The target was an SXP/RAL-2 family protein from Obtectomera that contains an Ani s 5-like cation-binding domain.

Target sequence: MDSMDDIFKNLEKQGKTDVENLVQWMKDSKLIDTSKEQESKARKMFRDVQDVQRVELQKFKEIIEKLAAEQKKTVDQLTKQLAAEGPKFVNAAMAGINAFTDALKGK

Starting antibody Fv, with heavy (HC) and light (LC) chains each numbered sequentially: VH: QVQLVQSGAEVKKPGASVKVSCKGSGYTFKRYDMHWVRQAPGQRLEWIGEIITGSGNARYNQKFKGRVTLTVDISASTAYMELSSLRSEDTAVYYCARSTITRNPLDIWGQGTLVTVSS VL: DVVMTQSPLSLPVTPGEPASISCRSSQSLDDEDDYYELNWYLQKPGQSPQLLIYGVSKRASGVPDRFSGSGSGTDFTLKISRVEAEDVGVYYCMQDSVYSTTFGQGTKVEIK

Structure prediction before any mutation:
Amino acid sequence: MDSMDDIFKNLEKQGKTDVENLVQWMKDSKLIDTSKEQESKARKMFRDVQDVQRVELQKFKEIIEKLAAEQKKTVDQLTKQLAAEGPKFVNAAMAGINAFTDALKGK
Amino acid sequence: QVQLVQSGAEVKKPGASVKVSCKGSGYTFKRYDMHWVRQAPGQRLEWIGEIITGSGNARYNQKFKGRVTLTVDISASTAYMELSSLRSEDTAVYYCARSTITRNPLDIWGQGTLVTVSS
Amino acid sequence: DVVMTQSPLSLPVTPGEPASISCRSSQSLDDEDDYYELNWYLQKPGQSPQLLIYGVSKRASGVPDRFSGSGSGTDFTLKISRVEAEDVGVYYCMQDSVYSTTFGQGTKVEIK
């Protein structure tokens, strides 16, 4: 079973560690809901990254820590959610299909 | 050169609608979000809303919710603001302004579009 | 909504002298969960606004170091250490959050 770190490194090799893609992974993993406010908030959590197109793993971990504190959950709970969705998310990203978008279309 | 170029001035009657365009050039359009801000003659700047270019999700100043619609056409690198049910109080210069996807400093502004609503 | 109140609304200045503009919010901007940010803009006569300061104190690209921002909570300040003739115009503070964006009334800076 791949860890969140392993999945992130895979996305990194694909050039898919941009803020938009990481927020999509968080949405697909149900760390945040799909509301307009939650999307805006999730993006603002990355406001201090040096490169919005290539987020570093350590910065992503810091964001997960902050989210866990806000939700009164453990970091382990959230990283397990990301890891569980990770292989499916990586495959969808490689195929150019966003799994979240397909789910929203009620499909 | 990074710039935002807006459509030309409009004169409208009360009750009509207006759609202002804002074309971005010199940068990757989908990697930035778009805000709309207006300024009535002699008045403060007033935020209308923001559209997240990548998802098409928009959030609006409650004052305008129900009358304003923000859209984007990524292939044309163009954002649009449509304001309906125009009133004389809507006479203003309308600006588009971009932000990064993670912070909302409005670093590049369009030249402004004067919309005049006269009875 | 968060109301932003600027003072003074009109600020006549002598070139070479310092200037200070105050911006007060109706609620604290220190709440990390709402991701508040405080920015400053200058609108020179006949021009679109331009970004001066973001994140309370960070100068935008190309902004001279005579401009500085500070503050926390409900009280924020823009300072110009030595005003130049090109600094005339209307200065706006702006708060931004996940919920809304609001501007202050503007402070008109002009040469006396």

All structures were modelled, and every verdict on binding is a prediction drawn from those models, not a measurement.

The first mutant, LC V98W, replaced a CDR-L3 valine that rested against target K41 and K44. It ranked far worse than the start. The complex could not be modelled reliably, so the cause was uncertain, though tryptophan may have been too bulky beside the lysines.

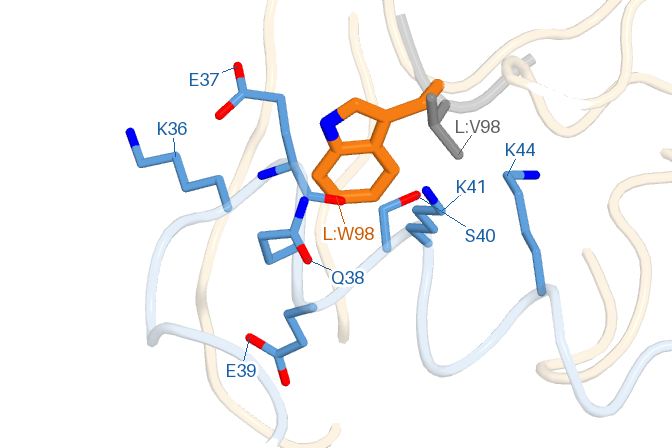
LC V98W laid onto the earlier pose near target K41 and K44, with the old side chain gray, the new one orange and target residues blue. Only one of the repeated predictions is pictured each time, with dashes for its possible hydrogen bonds; the text counts only contacts that most of the models share.

LC D33S removed a CDR-L1 aspartate lying against target E70, another acid. The change was predicted to be tolerated, and the start remained the best design so far. Serine only grazed target K41, and removing the like-charge pairing apparently mattered little.

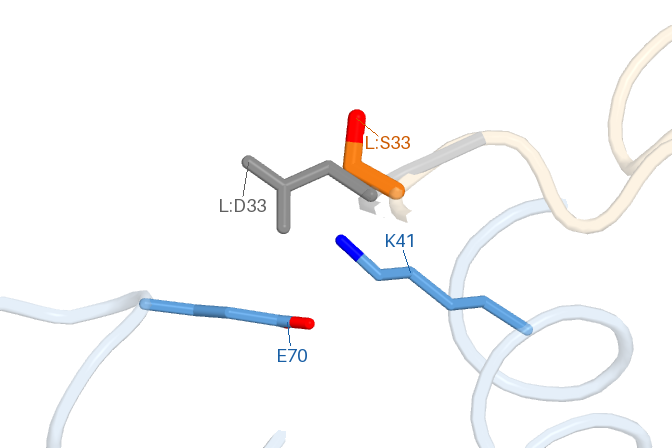
LC D33S beside target K41 and E70.

LC Y35N replaced a CDR-L1 tyrosine that lay against target K41, K44, M45, R47 and K66 and hydrogen-bonded to E70 and, through its backbone, R47. The modelled interface deteriorated sharply. No dependable pose emerged, but asparagine was probably too small to cover the surface that the ring had spanned.

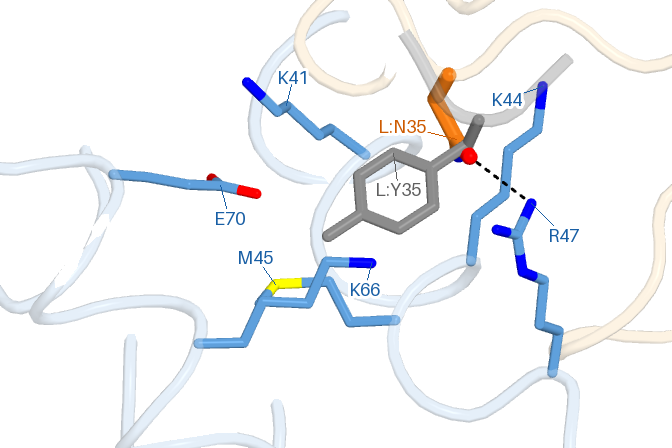
LC Y35N among target K41, K44, M45, R47, K66 and E70.

HC S55N came with HC P105Q. The CDR-H2 serine had hydrogen-bonded to target E39, while the CDR-H3 proline had no lasting target contact. This mutant ranked better and became the best design so far, so both changes were carried forward. HC N55 kept the bond to E39, HC Q105 made no stable contact, and HC R103 gained a hydrogen bond to the backbone of target R47. CDR-H3 may have settled differently, but neither change could be credited alone.

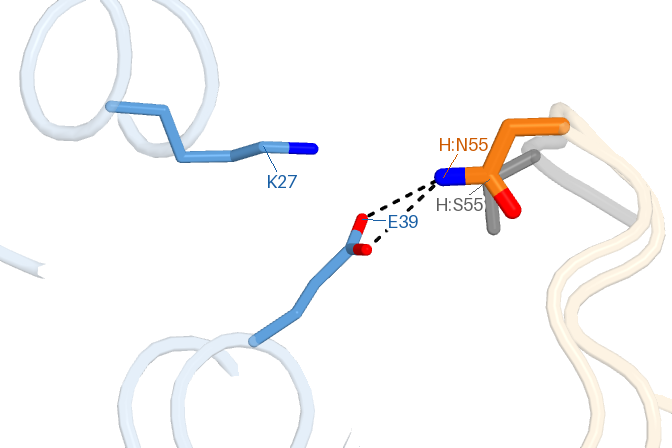
HC S55N with target K27 and E39.

LC V98E put an acid in place of the valine, which now touched target E37, K41 and K44. It was expected to reduce affinity. Glutamate formed a salt bridge with K41, but the valine's packing disappeared, as did that of LC Y35 against target R47. The charge pair probably could not repay the loss of a snug nonpolar fit.

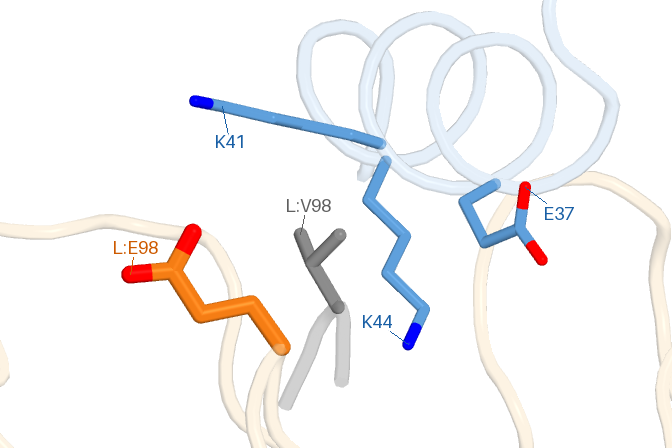
LC V98E next to target E37, K41 and K44.

LC E32T and LC Y36W altered CDR-L1, where the glutamate had brushed target K66 and E70 and the tyrosine's backbone had hydrogen-bonded to target R47. The pair ranked about level with the best design so far and was not kept. Threonine made no stable contact, tryptophan only skimmed R47, and HC R103 lost its bond to the R47 backbone. A new salt bridge from LC E37 to R47 may have compensated.

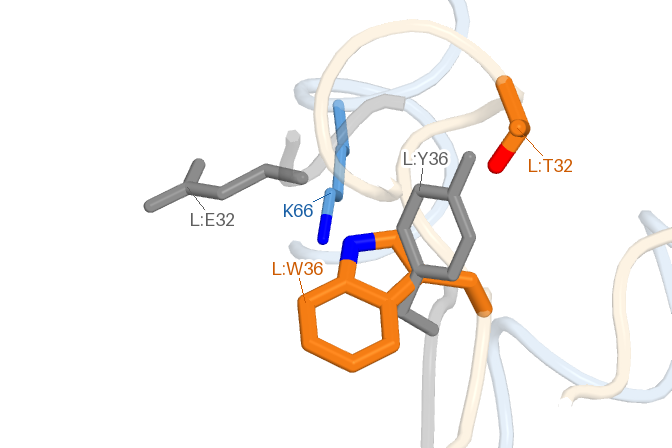
LC Y36W and LC E32T with target K66.

HC N57D was combined with LC V98D. The CDR-H2 asparagine had touched target K36 and hydrogen-bonded to E39, and the valine had sat against target E37, K41 and K44. Together they were predicted to be damaging. Neither aspartate held a target contact. Repulsion from E39 and lost nonpolar packing were both plausible causes.

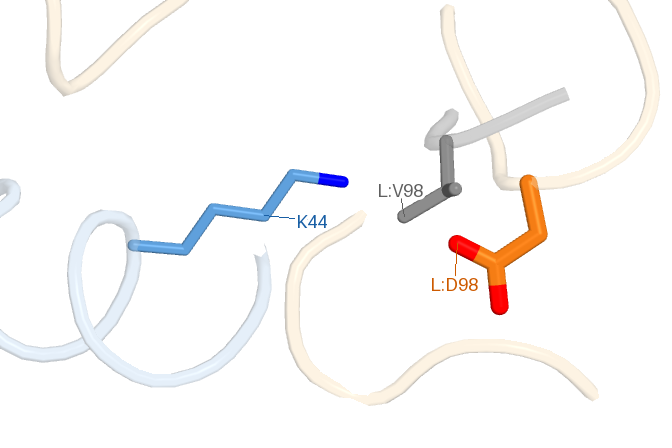
LC V98D near target K44, with the old binder laid onto the new pose.

LC Y35R exchanged the tyrosine spanning target K41, K44, M45, R47 and K66 for a long cation. The mutant ranked far worse. Arginine kept the backbone bond to R47, touched K41 and K44, and formed a salt bridge with target E70, but no longer packed against M45, R47 or K66. This suggested that the ring's broad coverage mattered more than charge pairing.

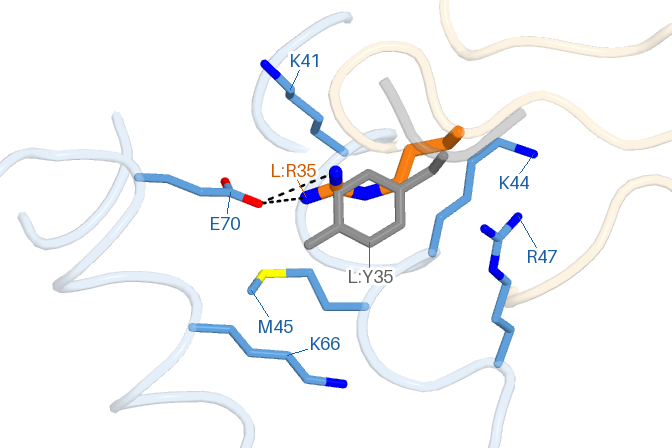
LC Y35R amid target K41, K44, M45, R47, K66 and E70.

HC T102V accompanied LC Y35E. The CDR-H3 threonine had nestled against target V19, R43, F46 and R47, and the tyrosine had covered the patch around target M45. A large drop in affinity was expected. Valine retained the threonine's contacts and added target V52, while glutamate formed salt bridges with R47 and K66 but packed only against K44. Losing the ring was the likelier cause, although the changes were not separated.

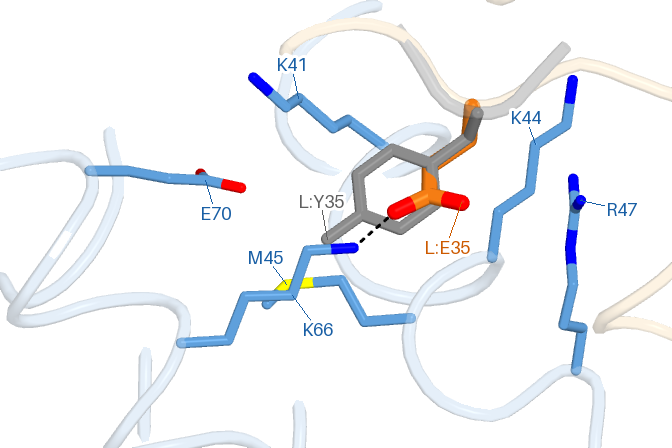
LC Y35E with target K41, K44, M45, R47, K66 and E70.

HC R103W was paired with LC Y35V, at the same tyrosine. The CDR-H3 arginine had lain along target R47, bonded to its backbone and formed a salt bridge with D48. The combination was predicted to be severely damaging. With no trustworthy pose, contacts could not explain the result, though both changes removed well-connected side chains.

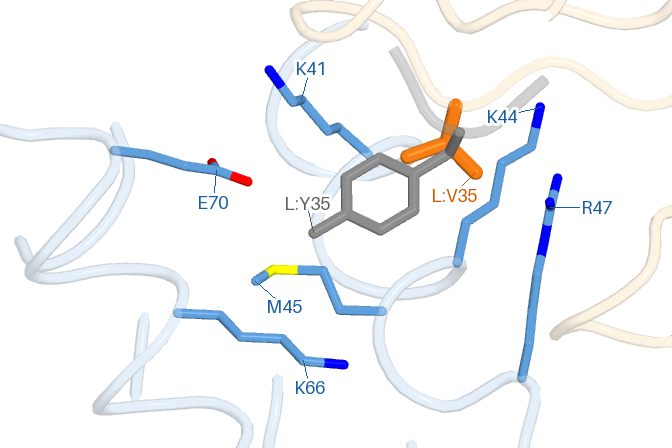
LC Y35V and target K41, K44, M45, R47, K66 and E70.

HC T100P and LC Y36A replaced a CDR-H3 threonine with no lasting target contact and the tyrosine whose backbone bonded to target R47. The modelled interface deteriorated. Neither new residue engaged the target. LC D33 gained a salt bridge with R47, but HC R31 lost its hydrogen bond to target Q53 and LC Y35 its packing against K41. Either change might have reshaped its loop.

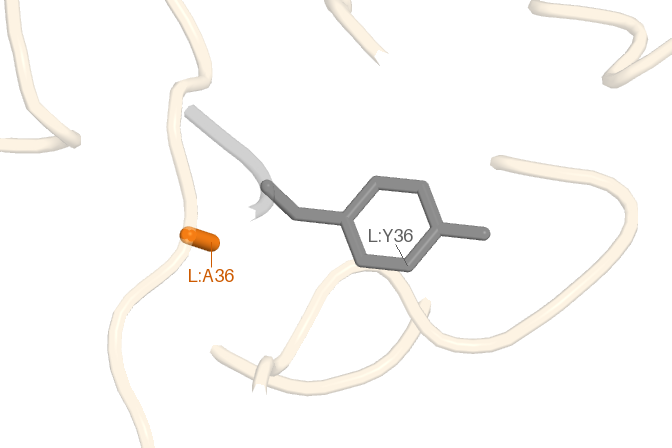
LC Y36A, with the old binder laid onto the new pose and no target residue near enough to draw.

LC E37R reversed the charge of a CDR-L1 glutamate in slight contact with target R47. It was expected to reduce affinity greatly. The resulting pose was too uncertain to interpret, but repulsion between the new arginine and R47 was a reasonable guess.

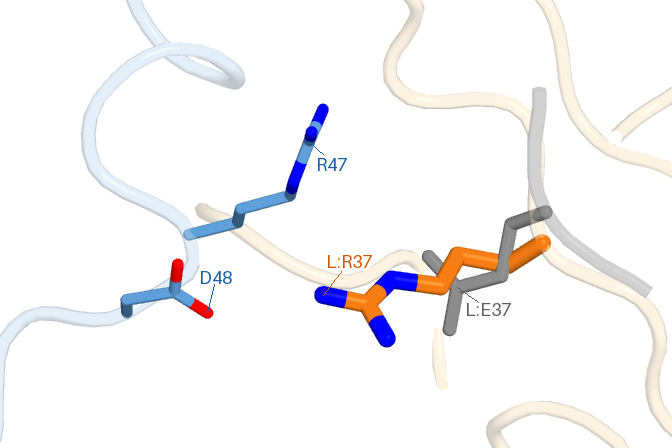
LC E37R near target R47 and D48.

HC R103L removed the arginine that engaged target R47 and D48. This mutant ranked worse. Leucine still leaned on R47, and LC E37 gained a salt bridge to that residue, but the links to D48 and the R47 backbone were gone. Arginine's polar tip seemed to supply something that packing could not.

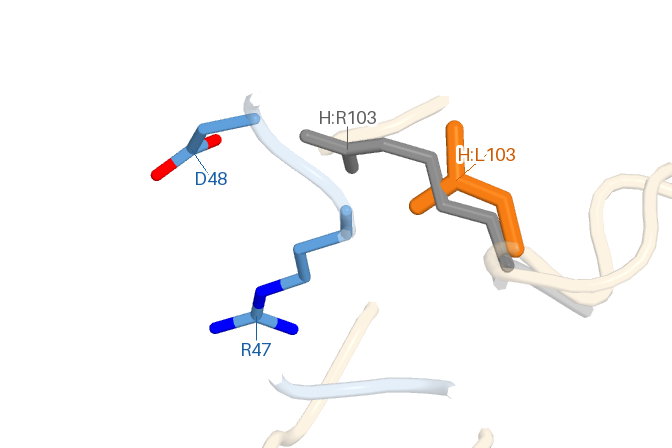
HC R103L beside target R47 and D48.

HC N55H and HC I101H replaced the asparagine bonded to target E39 and a CDR-H3 isoleucine touching target V19, E20 and R43. The pair was predicted to be damaging. Both histidines hydrogen-bonded to E20, and HC H101 also to R43, but their predecessors' contacts with E39 and V19 vanished, along with the bond from LC Y35 to target E70. The added polar bonds probably failed to offset these losses.

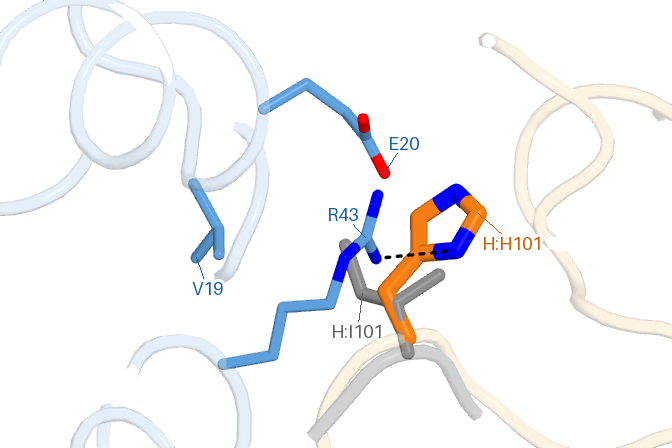
HC I101H with target V19, E20 and R43.

HC I52Y placed an aromatic ring in CDR-H2, where isoleucine had pressed against target E39 and R43. The modelled interface improved greatly, and this mutant was carried forward as the best design so far. Tyrosine kept the same partners, while HC R59 gained packing against target S40 and HC I101 against target V52. HC R31 lost its hydrogen bond to target Q53. The broader ring may have fitted the long E39 and R43 side chains better, though the contacts did not fully explain so large a gain.

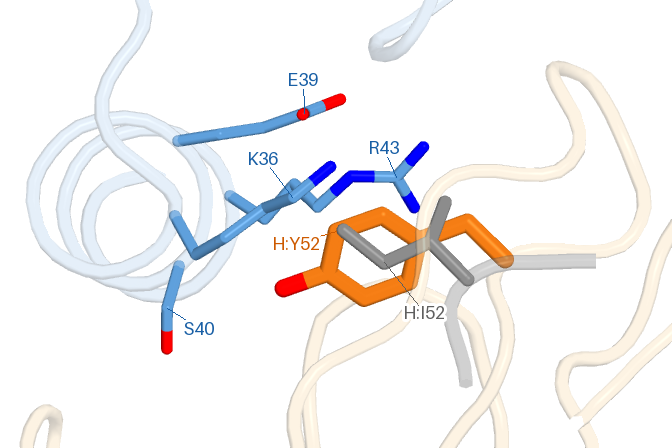
HC I52Y among target K36, E39, S40 and R43.

LC D33L made the aspartate beside target E70 nonpolar. Predicted affinity stayed about the same, and the change was not kept. Leucine had no lasting contact, LC D31 gained a salt bridge and a backbone hydrogen bond to target R47, and LC V98 and Y99 lost their packing against target E37. As with serine, the position appeared permissive.

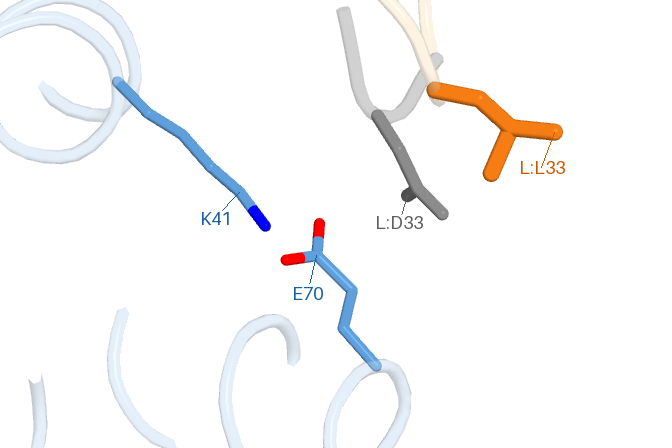
LC D33L near target K41 and E70.

HC D33S removed a CDR-H1 aspartate that formed a salt bridge with target R43 but also sat near E20. It was predicted to be tolerated and was not carried forward. Serine made no stable contact, and HC I101 no longer packed against target V52. Losing an attraction and a repulsion together may have roughly cancelled out.

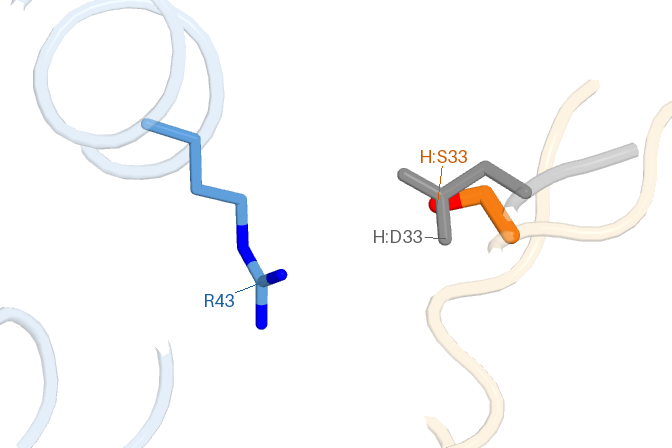
HC D33S beside target R43.

The best design overall carried HC I52Y, S55N and P105Q. It ranked far better than the start, and its interface was predicted with confidence.

Final sequence: VH: QVQLVQSGAEVKKPGASVKVSCKGSGYTFKRYDMHWVRQAPGQRLEWIGEIYTGNGNARYNQKFKGRVTLTVDISASTAYMELSSLRSEDTAVYYCARSTITRNQLDIWGQGTLVTVSS VL: DVVMTQSPLSLPVTPGEPASISCRSSQSLDDEDDYYELNWYLQKPGQSPQLLIYGVSKRASGVPDRFSGSGSGTDFTLKISRVEAEDVGVYYCMQDSVYSTTFGQGTKVEIK

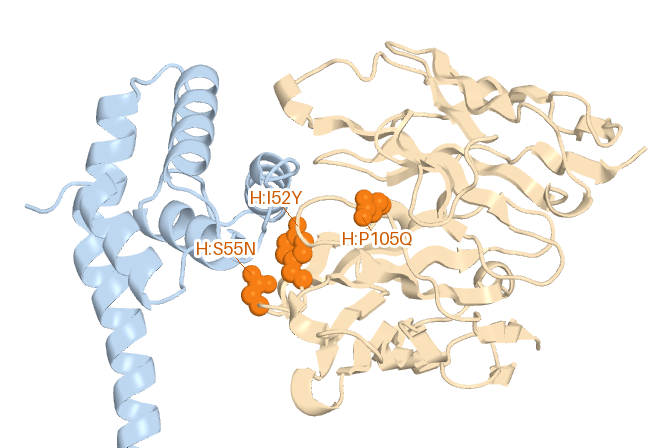
The final complex, with the target pale blue, the binder pale orange and side chains that differ from the start as orange spheres.

Against this target, the predictions favored tyrosine at HC 52, against target E39 and R43, and at LC 35, across K41, K44, M45 and R47. In CDR-H3 they favored nonpolar HC I101 and compact HC T102 around target V19, with HC R103 reaching D48 and the R47 backbone. Neutral hydrogen-bonding residues at HC 55 and 57 suited target E39, although the evidence at HC 55, 57, 101 and 102 came only from paired changes. LC 98 did best as a small nonpolar valine, and LC D96, never varied, paired with target K44. Position 33 on either chain tolerated the replacements tried.

The predictions disfavored replacing LC Y35, putting tryptophan or an acid at LC 98, removing the charged tip of HC R103, and placing a positive charge at LC 37 near target R47. Although the site was highly charged, mutants that traded close packing for new salt bridges ranked worse.